# Reading a nanobody interface, swap by swap

The target is a DUF3194 domain-containing protein from Ignisphaera aggregans, possibly just one domain of it: MKSGKTLNLDLNKIHVDDLAQLTHIIEDEIVKYLNEVLGPRLTDCNITIGAEIKGEELVISVDVEVKAYFTDNVSLEAMLDSALRRAFDVVERHLTRYRISSEHVADSSKSSNSNSR

The starting binder is a 120-residue nanobody: EVQLVESGGGLVQAGGSLRLSCAASGFTVSSAWTYWYRQAPGKEREWVAAIDRDGSTDYADSVKGRFTISRDNSKNTVYLQMNSLKPEDTAVYYCNVMLRVFGSQYSSYWGQGTQVTVSS

The predicted pose of the binder on its target:
């Protein structure tokens, strides 16, 4: 079985309240990261997060727009990409509780088998 | 509208303590991410401490173990308890919040700052 293409989640364990919690976790991580990196430069951001179950997949979409006091040469695209990676890393750790019932084995295998995006 | 008023700054001798207050109006502090920043003369403004919406806290390495950020929801106020003060802590201290203002939009707001001077 290819672990890189298949997410071993029991979707029956994931309820609407859990989806809402995932969006809050993503939001918190993005806001924390943007404030950490931009600090006084950050004035506004627009964060749109969707989390839904489509068929046999959990789909998470994130769109972030940032307003900040700087004009050039700072790679805003790279910064936003880092914010998203950090947020999805946190989500991935949070999703381990919904893995199919092999969870009574040690949790150390999560990093080698978590290729879902 | 959204307002932040810092208070509690002053002159204190090294080793002393101060408690800063950030009184908020126009929003509920428990719905915002709140930060303390400071700016010493001739230096860039630097992050000091944070408290997020669920009450989790974090600190800059230079103040860990000496400073404590806290929140009193009944007074709509965030505090920074500063102990074991050093001359290097001399700065203007700013309260900053990040909060949802409409739909998916978040905005950053700053107070005007309060001066802390630590004499040796």
């Amino acid at each position: 079985m290819k672990s890189g293409k298949t997410l071993n989640l029991d979707l029956n364990k994931i309820h609407v309240d859990d989806l809402a919690q995932l969006t809050h976790i993503i939001e918190d991580e993005i806001v924390k990261y943007l404030n950490e990196v931009l600090g006084p430069r950050l004035t506004d951001c627009n964060i749109t997060i969707g989390a839904e179950i489509k068929g046999e997949e959990l789909v998470i979409s994130v769109d972030v727009e940032v307003k900040a006091y700087f004009t050039d040469n700072v790679s805003l695209e790279a910064m936003l990409d880092s914010a998203l990676r950090r947020a999805f890393d946190v989500v991935e750790r949070h999703l381990t509780r919904y893995r199919i019932s092999s969870e009574h084995v040690a949790d150390s295998s999560k990093s080698s088998n978590s290729n879902s995006r | 509208e959204v307002q932040l008023v810092e208070s509690g700054g002053g002159l204190v001798q090294a080793g002393g303590s101060l408690r800063l207050s950030c009184a908020a109006s126009g929003f509920t502090v428990s719905s915002a991410w709140t930060y303390w920043y400071r700016q010493a003369p001739g230096k860039e403004r630097e992050w000091v401490a944070a408290i997020d919406r669920d009450g989790s806290t974090d600190y800059a390495d230079s103040v860990k173990g000496r400073f404590t950020i806290s929140r009193d929801n009944s007074k709509n106020t965030v505090y920074l308890q500063m102990n074991s003060l050093k001359p290097e802590d001399t700065a203007v201290y700013y309260c900053n919040v990040m909060l949802r203002v409409f739909g998916s939009q978040y905005s950053s707001y700053w107070g005007q700052g309060t001066q802390v001077t630590v004499s040796s």

The target site comprises a helix face (H24, E27, D28, V31, K32, N35, E36), a loop (G39 to L42) and a strand (T43 to T48). The binder's CDR3 pairs with the strand backbone to backbone, CDR1 and CDR2 face the helix, and framework residues meet the loop.

All structures and binding effects here are a model's predictions, presumably reasonable but not measured. Numbering is sequential along each chain, not an antibody scheme. Swaps are always in the binder, and each design is built on and compared with the working design, the best so far.

## Design 1

Q: What does W33Q + Q105H do to the starting binder?

A: Predicted affinity rises, and this becomes the working design. In CDR1, W33 lay against target E27, D28 and V31 and hydrogen-bonded to D28; the smaller Q33 only rests on D28. In CDR3, H105 keeps the hydrogen bond to target D44 and adds ring contact with D44 and N46. Binder Y106 gains contact with target V31, while binder R53, M98 and S108 lose contacts. A closer fit along the strand may outweigh the losses, but neither swap is tested alone.

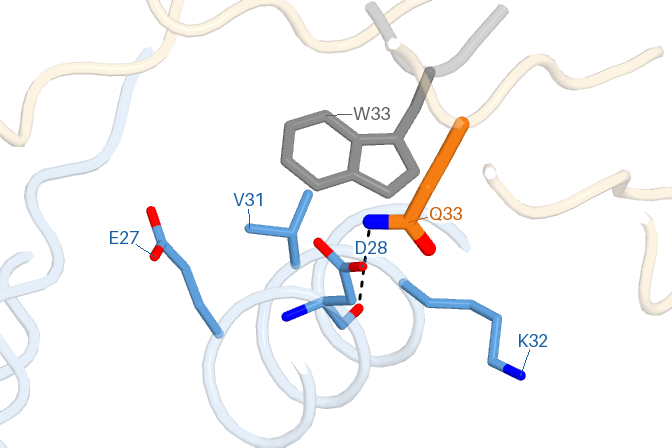
W33Q beside target E27, D28, V31 and K32, with the old side chain gray, the new one orange and the target's residues blue. Dashes in these pictures mark polar contacts in a single prediction; only those that persist from model to model count as bonds in the text.

## Design 2

Q: How does Q33Y + Y106H compare?

A: It is about level by the score, so the working design stays. Y33 hydrogen-bonds to target D28 and reaches V31. H106 keeps tyrosine's hydrogen bond to target E27 and its strand pairing, but the smaller ring loses V31. Elsewhere, binder R53 regains a salt bridge to target E27, while binder Y37 and N96 lose hydrogen bonds to target N35. Gains and losses may cancel.

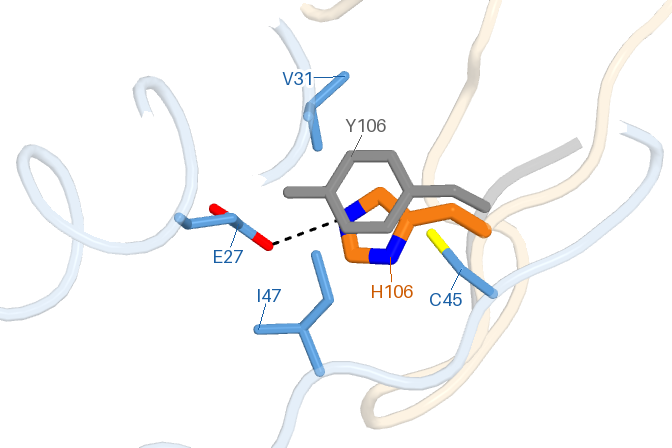
Y106H with target E27, V31, C45 and I47.

## Design 3

Q: What follows from Q33F + R100Y + H105I?

A: The modelled interaction gets much weaker, with no reliable placement of the binder. Tyrosine cannot replace R100's salt bridge to target E27, isoleucine cannot make H105's hydrogen bond to target D44, and phenylalanine offers target D28 no polar partner. Any of these could contribute.

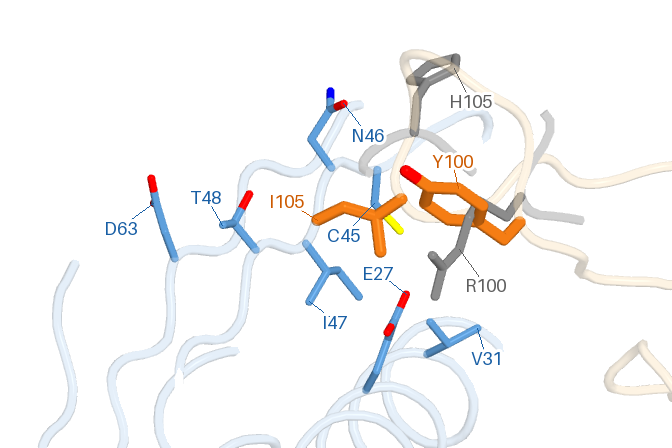
H105I and R100Y laid onto the earlier pose, near target E27, V31, C45 to T48 and D63.

## Design 4

Q: And S107N + S108G, both in CDR3?

A: Predicted affinity falls. S107 hydrogen-bonded to target D44, while S108 sat against target T43 and paired with its backbone. N107 only grazes those residues, and G108 only brushes T43. Glycine's flexibility may loosen this end of the strand pairing, though the swaps are not separated.

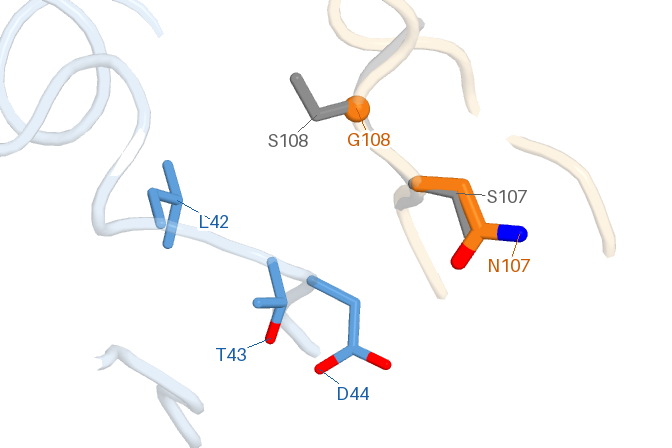
S108G and S107N with target L42, T43 and D44.

## Design 5

Q: Where does D52N + N96R lead?

A: This design is far inferior by the score, and its docking is uncertain. CDR2's D52 has no lasting target contact in the working design, so contacts do not explain its role. N96, at the base of CDR3, hydrogen-bonds to target N35, and a long, charged arginine may be hard to fit there.

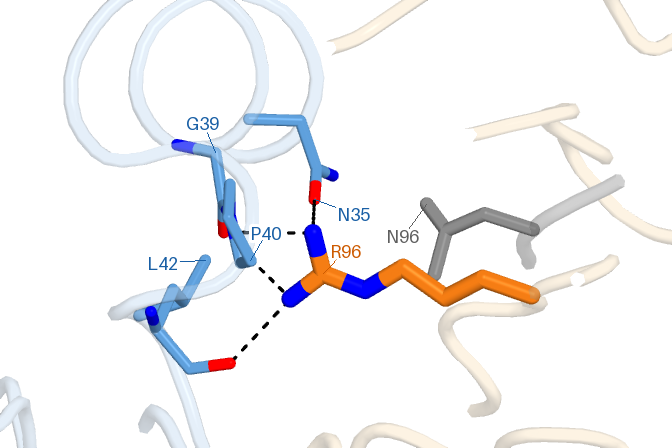
N96R with target N35, G39, P40 and L42.

## Design 6

Q: What happens with three threonines, D58T + R100T + S104T?

A: Predicted affinity falls steeply, and the model cannot settle on a binding mode. D58 in CDR2 had no regular target partner. T100 lacks the charge and reach for a salt bridge to target E27, and T104 adds a branch where the binder pairs with the backbone of target I47. These two are likelier causes, but neither is isolated.

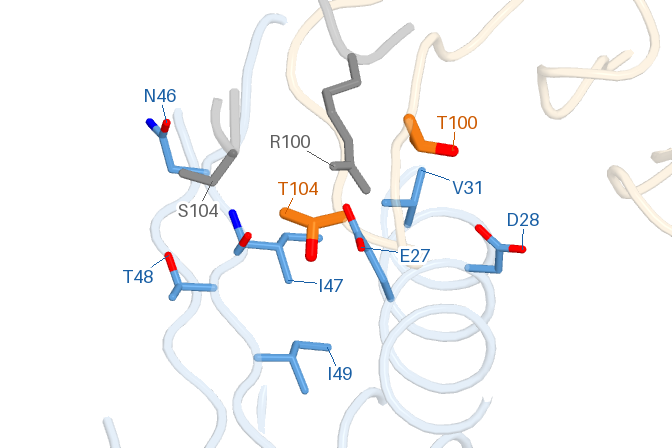
S104T and R100T laid onto the earlier pose, near target E27, D28, V31 and N46 to I49.

## Design 7

Q: How does S104G + S107D fare?

A: Predicted affinity is essentially unchanged, and the working design stands. G104 still pairs with target I47, since backbone hydrogen bonds need no side chain. D107 replaces serine's hydrogen bond to target D44 with a nearby like charge, and binder H105 also loses its bond to D44. The contacts do not explain why this costs so little.

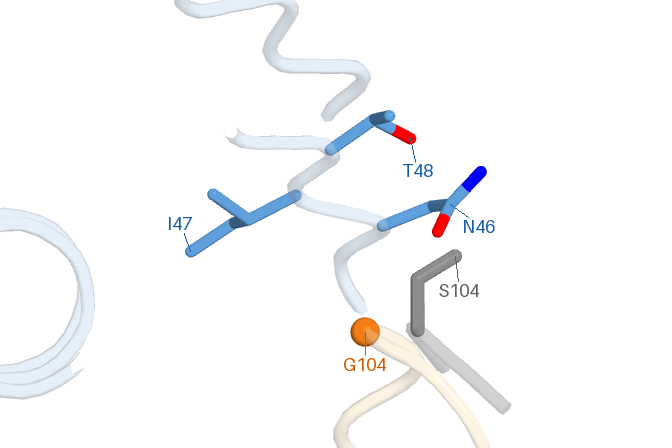
S104G with target N46, I47 and T48.

## Design 8

Q: What comes of Q33L + N96R?

A: The modelled interaction gets weaker. L33 gives up target D28 and only skims V31. R96 hydrogen-bonds to target N35 and the backbone of L42, so arginine can fit. However, binder Y37 loses its bond to the backbone of target N35 and shifts from G39 to P40, while binder R45 loses P40. Arginine may win its contacts at its framework neighbours' expense.

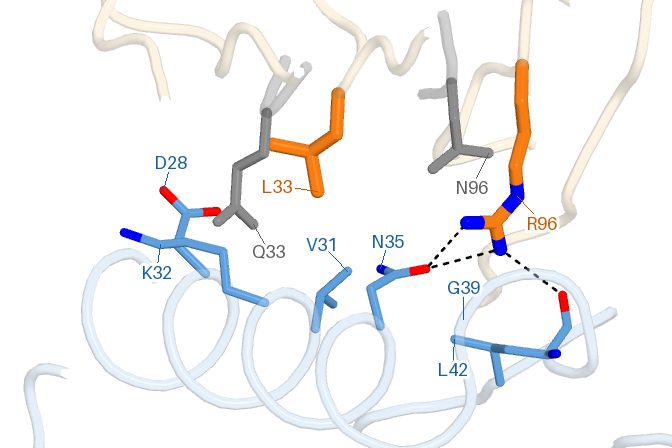
N96R and Q33L with target D28, V31, K32, N35, G39 and L42.

## Design 9

Q: What is the effect of Y35L + M98K?

A: The design is far inferior by the score, with no trustworthy complex. Leucine removes the CDR1 ring that lay against target N35. M98 in CDR3 nestled among target V31, N35 and L42, a largely nonpolar patch where lysine's charge would probably be costly to bury.

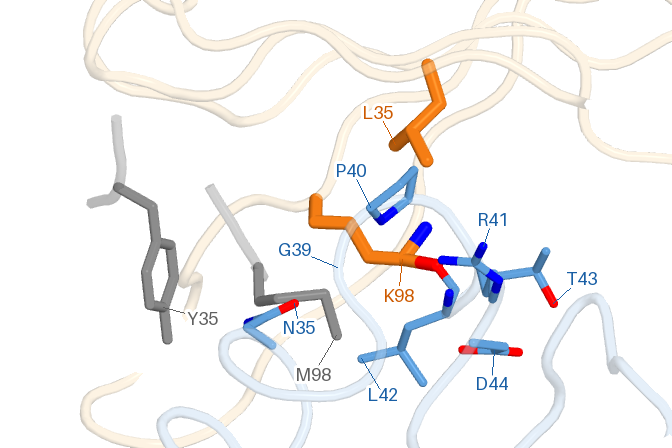
M98K and Y35L with target N35 and G39 to D44.

## Design 10

Q: How about S104L + H105Y + S108F?

A: Predicted affinity drops sharply, and the binder's position becomes unclear. All three swaps enlarge side chains along the paired strand, where S104 meets target I47, H105 meets D44 and N46, and S108 meets T43. The added bulk may keep the backbones apart.

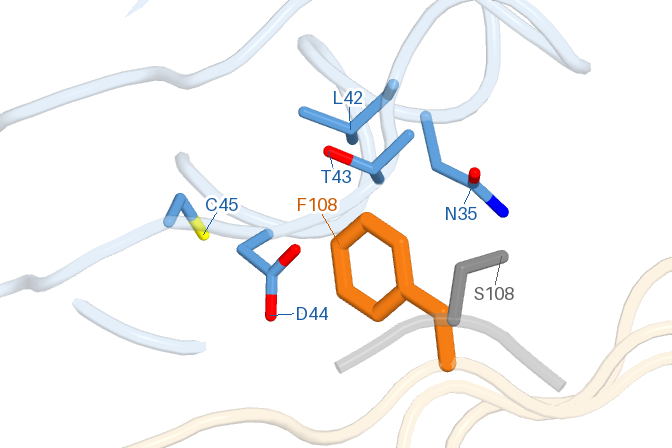
S108F laid onto the earlier pose, near target N35 and L42 to C45.

## Design 11

Q: What does Q33K + Y35L do in CDR1?

A: The modelled interaction is much weaker, with no dependable docking. Lysine might pair with target D28, Q33's partner, but target K32 could repel it. L35 again removes the ring against target N35. Its presence in design 9 as well casts suspicion on it, without proof.

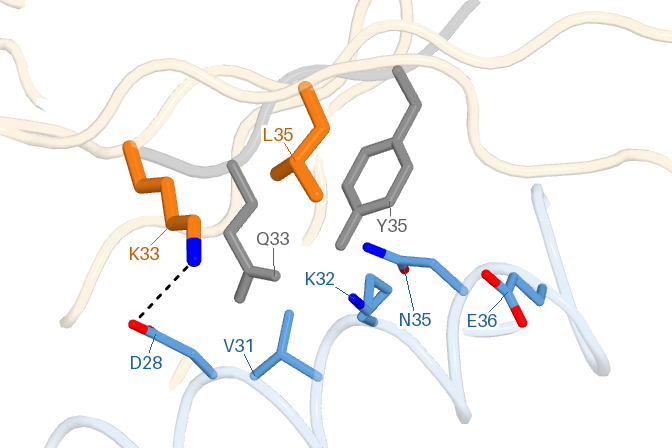
Q33K and Y35L with target D28, V31, K32, N35 and E36.

## Design 12

Q: How does A50G + R100S turn out?

A: It is inferior by the score. Neither alanine nor glycine at CDR2 position 50 holds a target contact, while S100 loses arginine's salt bridge to target E27. Binder S104 gains contact with target I47, evidently too little to compensate. The lost bridge is the likeliest cause, consistent with designs 3 and 6.

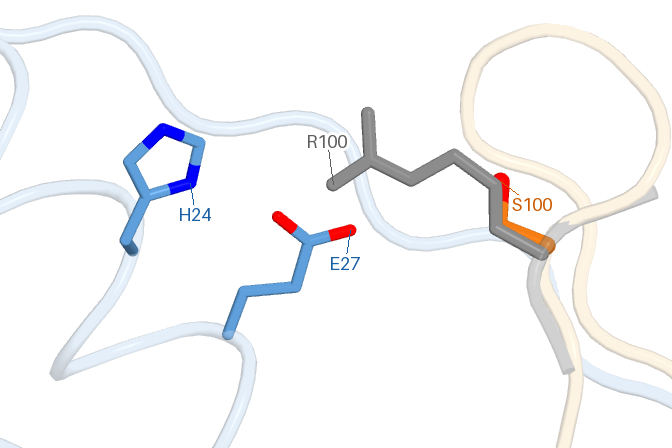
R100S with target H24 and E27.

## Design 13

Q: What results from Y35Q + S108M?

A: Predicted affinity falls a long way, and no convincing arrangement emerges. Glutamine lacks the flat face that tyrosine presented to target N35, and methionine may crowd the spot where S108 pairs with target T43. Either could be responsible.

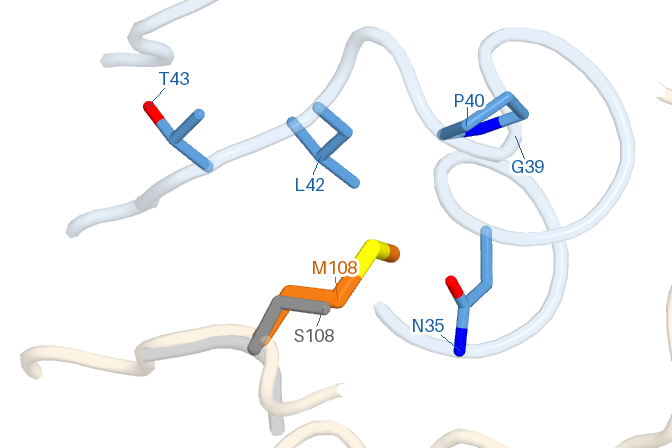
S108M with target N35, G39, P40, L42 and T43.

## Design 14

Q: What happens with S104P + Y106D?

A: The modelled interaction weakens greatly, and the binder docks differently: P104 lies against target E56, and D106 grazes target G4, K5 and T6. Proline has no backbone NH to offer the strand at target I47. Aspartate removes the ring that sat among target E27, V31, C45 and I47, and would put a negative charge near E27. Both plausibly disfavor the original site.

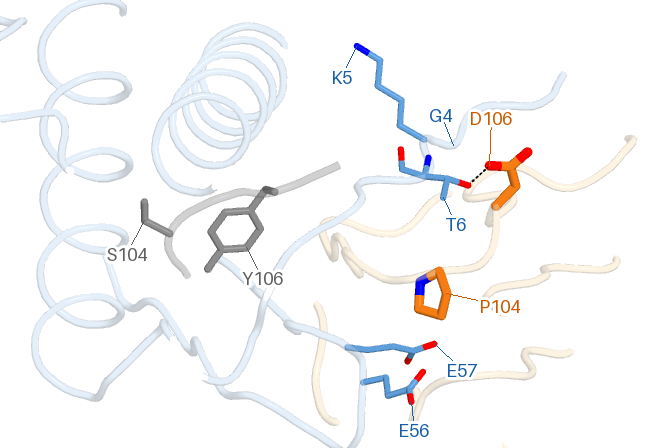
Y106D and S104P with the old binder laid onto the new pose, near target G4, K5, T6, E56 and E57.

## Design 15

Q: And two lysines, Q33K + Y35K?

A: This design is far inferior by the score, and its placement is unreliable. The swaps replace the residues touching target D28 and N35. Although the helix offers acidic D28 and E36, it also carries K32, and a flexible lysine at binder position 35 probably cannot stand in for a ring.

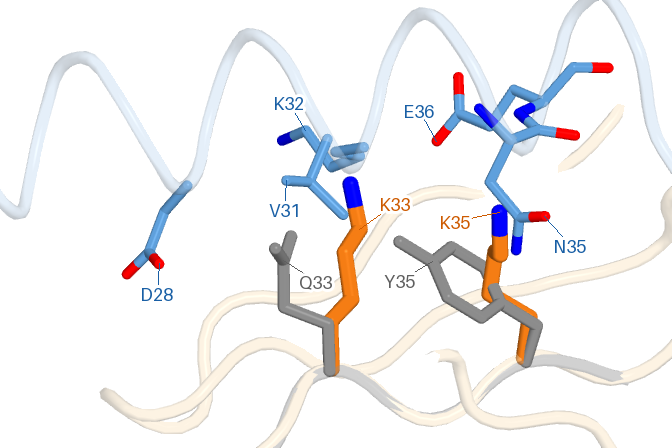
Q33K and Y35K laid onto the earlier pose, near target D28, V31, K32, N35 and E36.

## Design 16

Q: What does Y35W + Y106F bring?

A: The modelled interaction gets stronger, making this the working design. Y35 touched only target N35; the larger W35 spreads across K32, N35 and E36 and hydrogen-bonds to E36. F106 loses the hydrogen bond to target E27 but stays against E27, V31, C45 and I47 and keeps its backbone pairing with C45. The hydroxyl thus seems dispensable. Tryptophan's wider coverage is a plausible source of the gain, though it is not isolated.

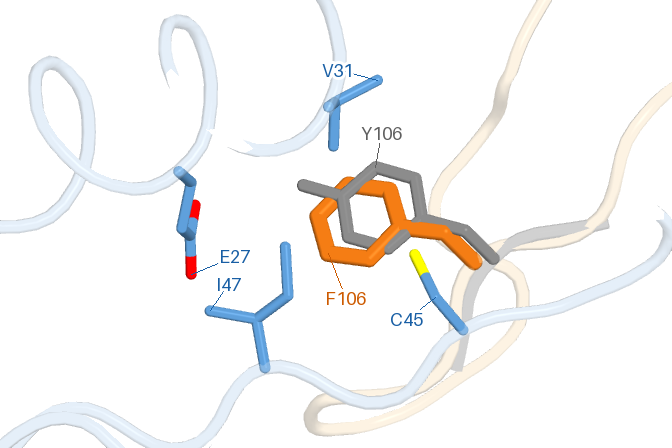
Y106F with target E27, V31, C45 and I47.

## Design 17

Q: How does A50R + D54S + S107K compare?

A: Predicted affinity rises, and all three swaps are kept. A50 only brushed target E36; R50 forms a salt bridge with it and lies against target K32, despite their like charges. CDR2 position 54 has no lasting contact before or after. K107 loses serine's hydrogen bond and merely skims target T43 and D44. The new bridge is the most visible explanation, but a more positive binder may also suit this acidic site generally.

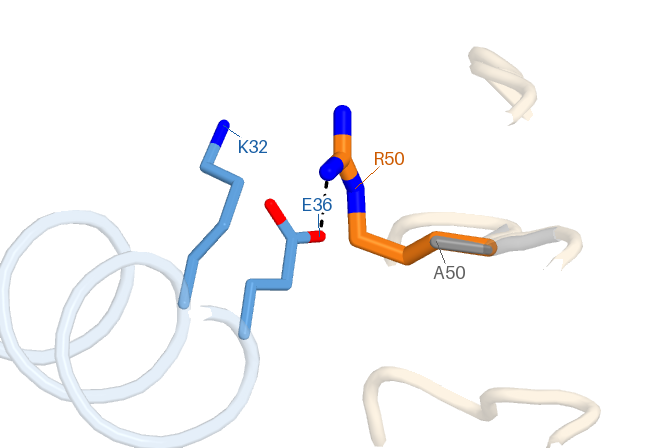
A50R with target K32 and E36.

## The resulting binder

Design 17 is the best overall, far superior to the start by the score and with a confidently predicted interface. It carries W33Q + Y35W + A50R + D54S + Q105H + Y106F + S107K.

Its sequence is: EVQLVESGGGLVQAGGSLRLSCAASGFTVSSAQTWWYRQAPGKEREWVARIDRSGSTDYADSVKGRFTISRDNSKNTVYLQMNSLKPEDTAVYYCNVMLRVFGSHFKSYWGQGTQVTVSS

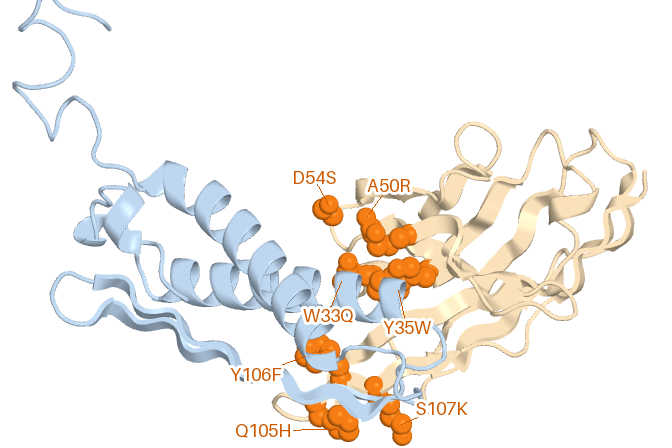
The whole final complex, with the target pale blue, the binder pale orange and side chains that differ from the start as orange spheres.

## What this target wants

Because the swaps come in groups, these preferences are inferences. Along the strand, the predictions favor backbone pairing of binder positions 104, 106 and 108 with target I47, C45 and T43. That suggests a small residue at 104, serine at 108, histidine at 105 against target D44 and N46, and an aromatic ring at 106 between helix and strand. Position 107 is more tolerant.

On the helix, they favor a large aromatic at binder position 35, nonpolar M98 against target V31 and L42, and compact, polar N96 at target N35. Glutamine serves at binder position 33. Binder arginines 100, 53 and 50 pair with target E27, D28 and E36. In the framework, Y37, R45 and W110 meet the target loop, E44 forms a salt bridge with target R41, and W47 rests on target E36.

The predictions disfavor designs that remove the ring at binder position 35 or the arginine at 100, put charge at 96, 98 or 106, add bulk at 104 or 108, or interrupt the strand pairing with proline at 104 or glycine at 108.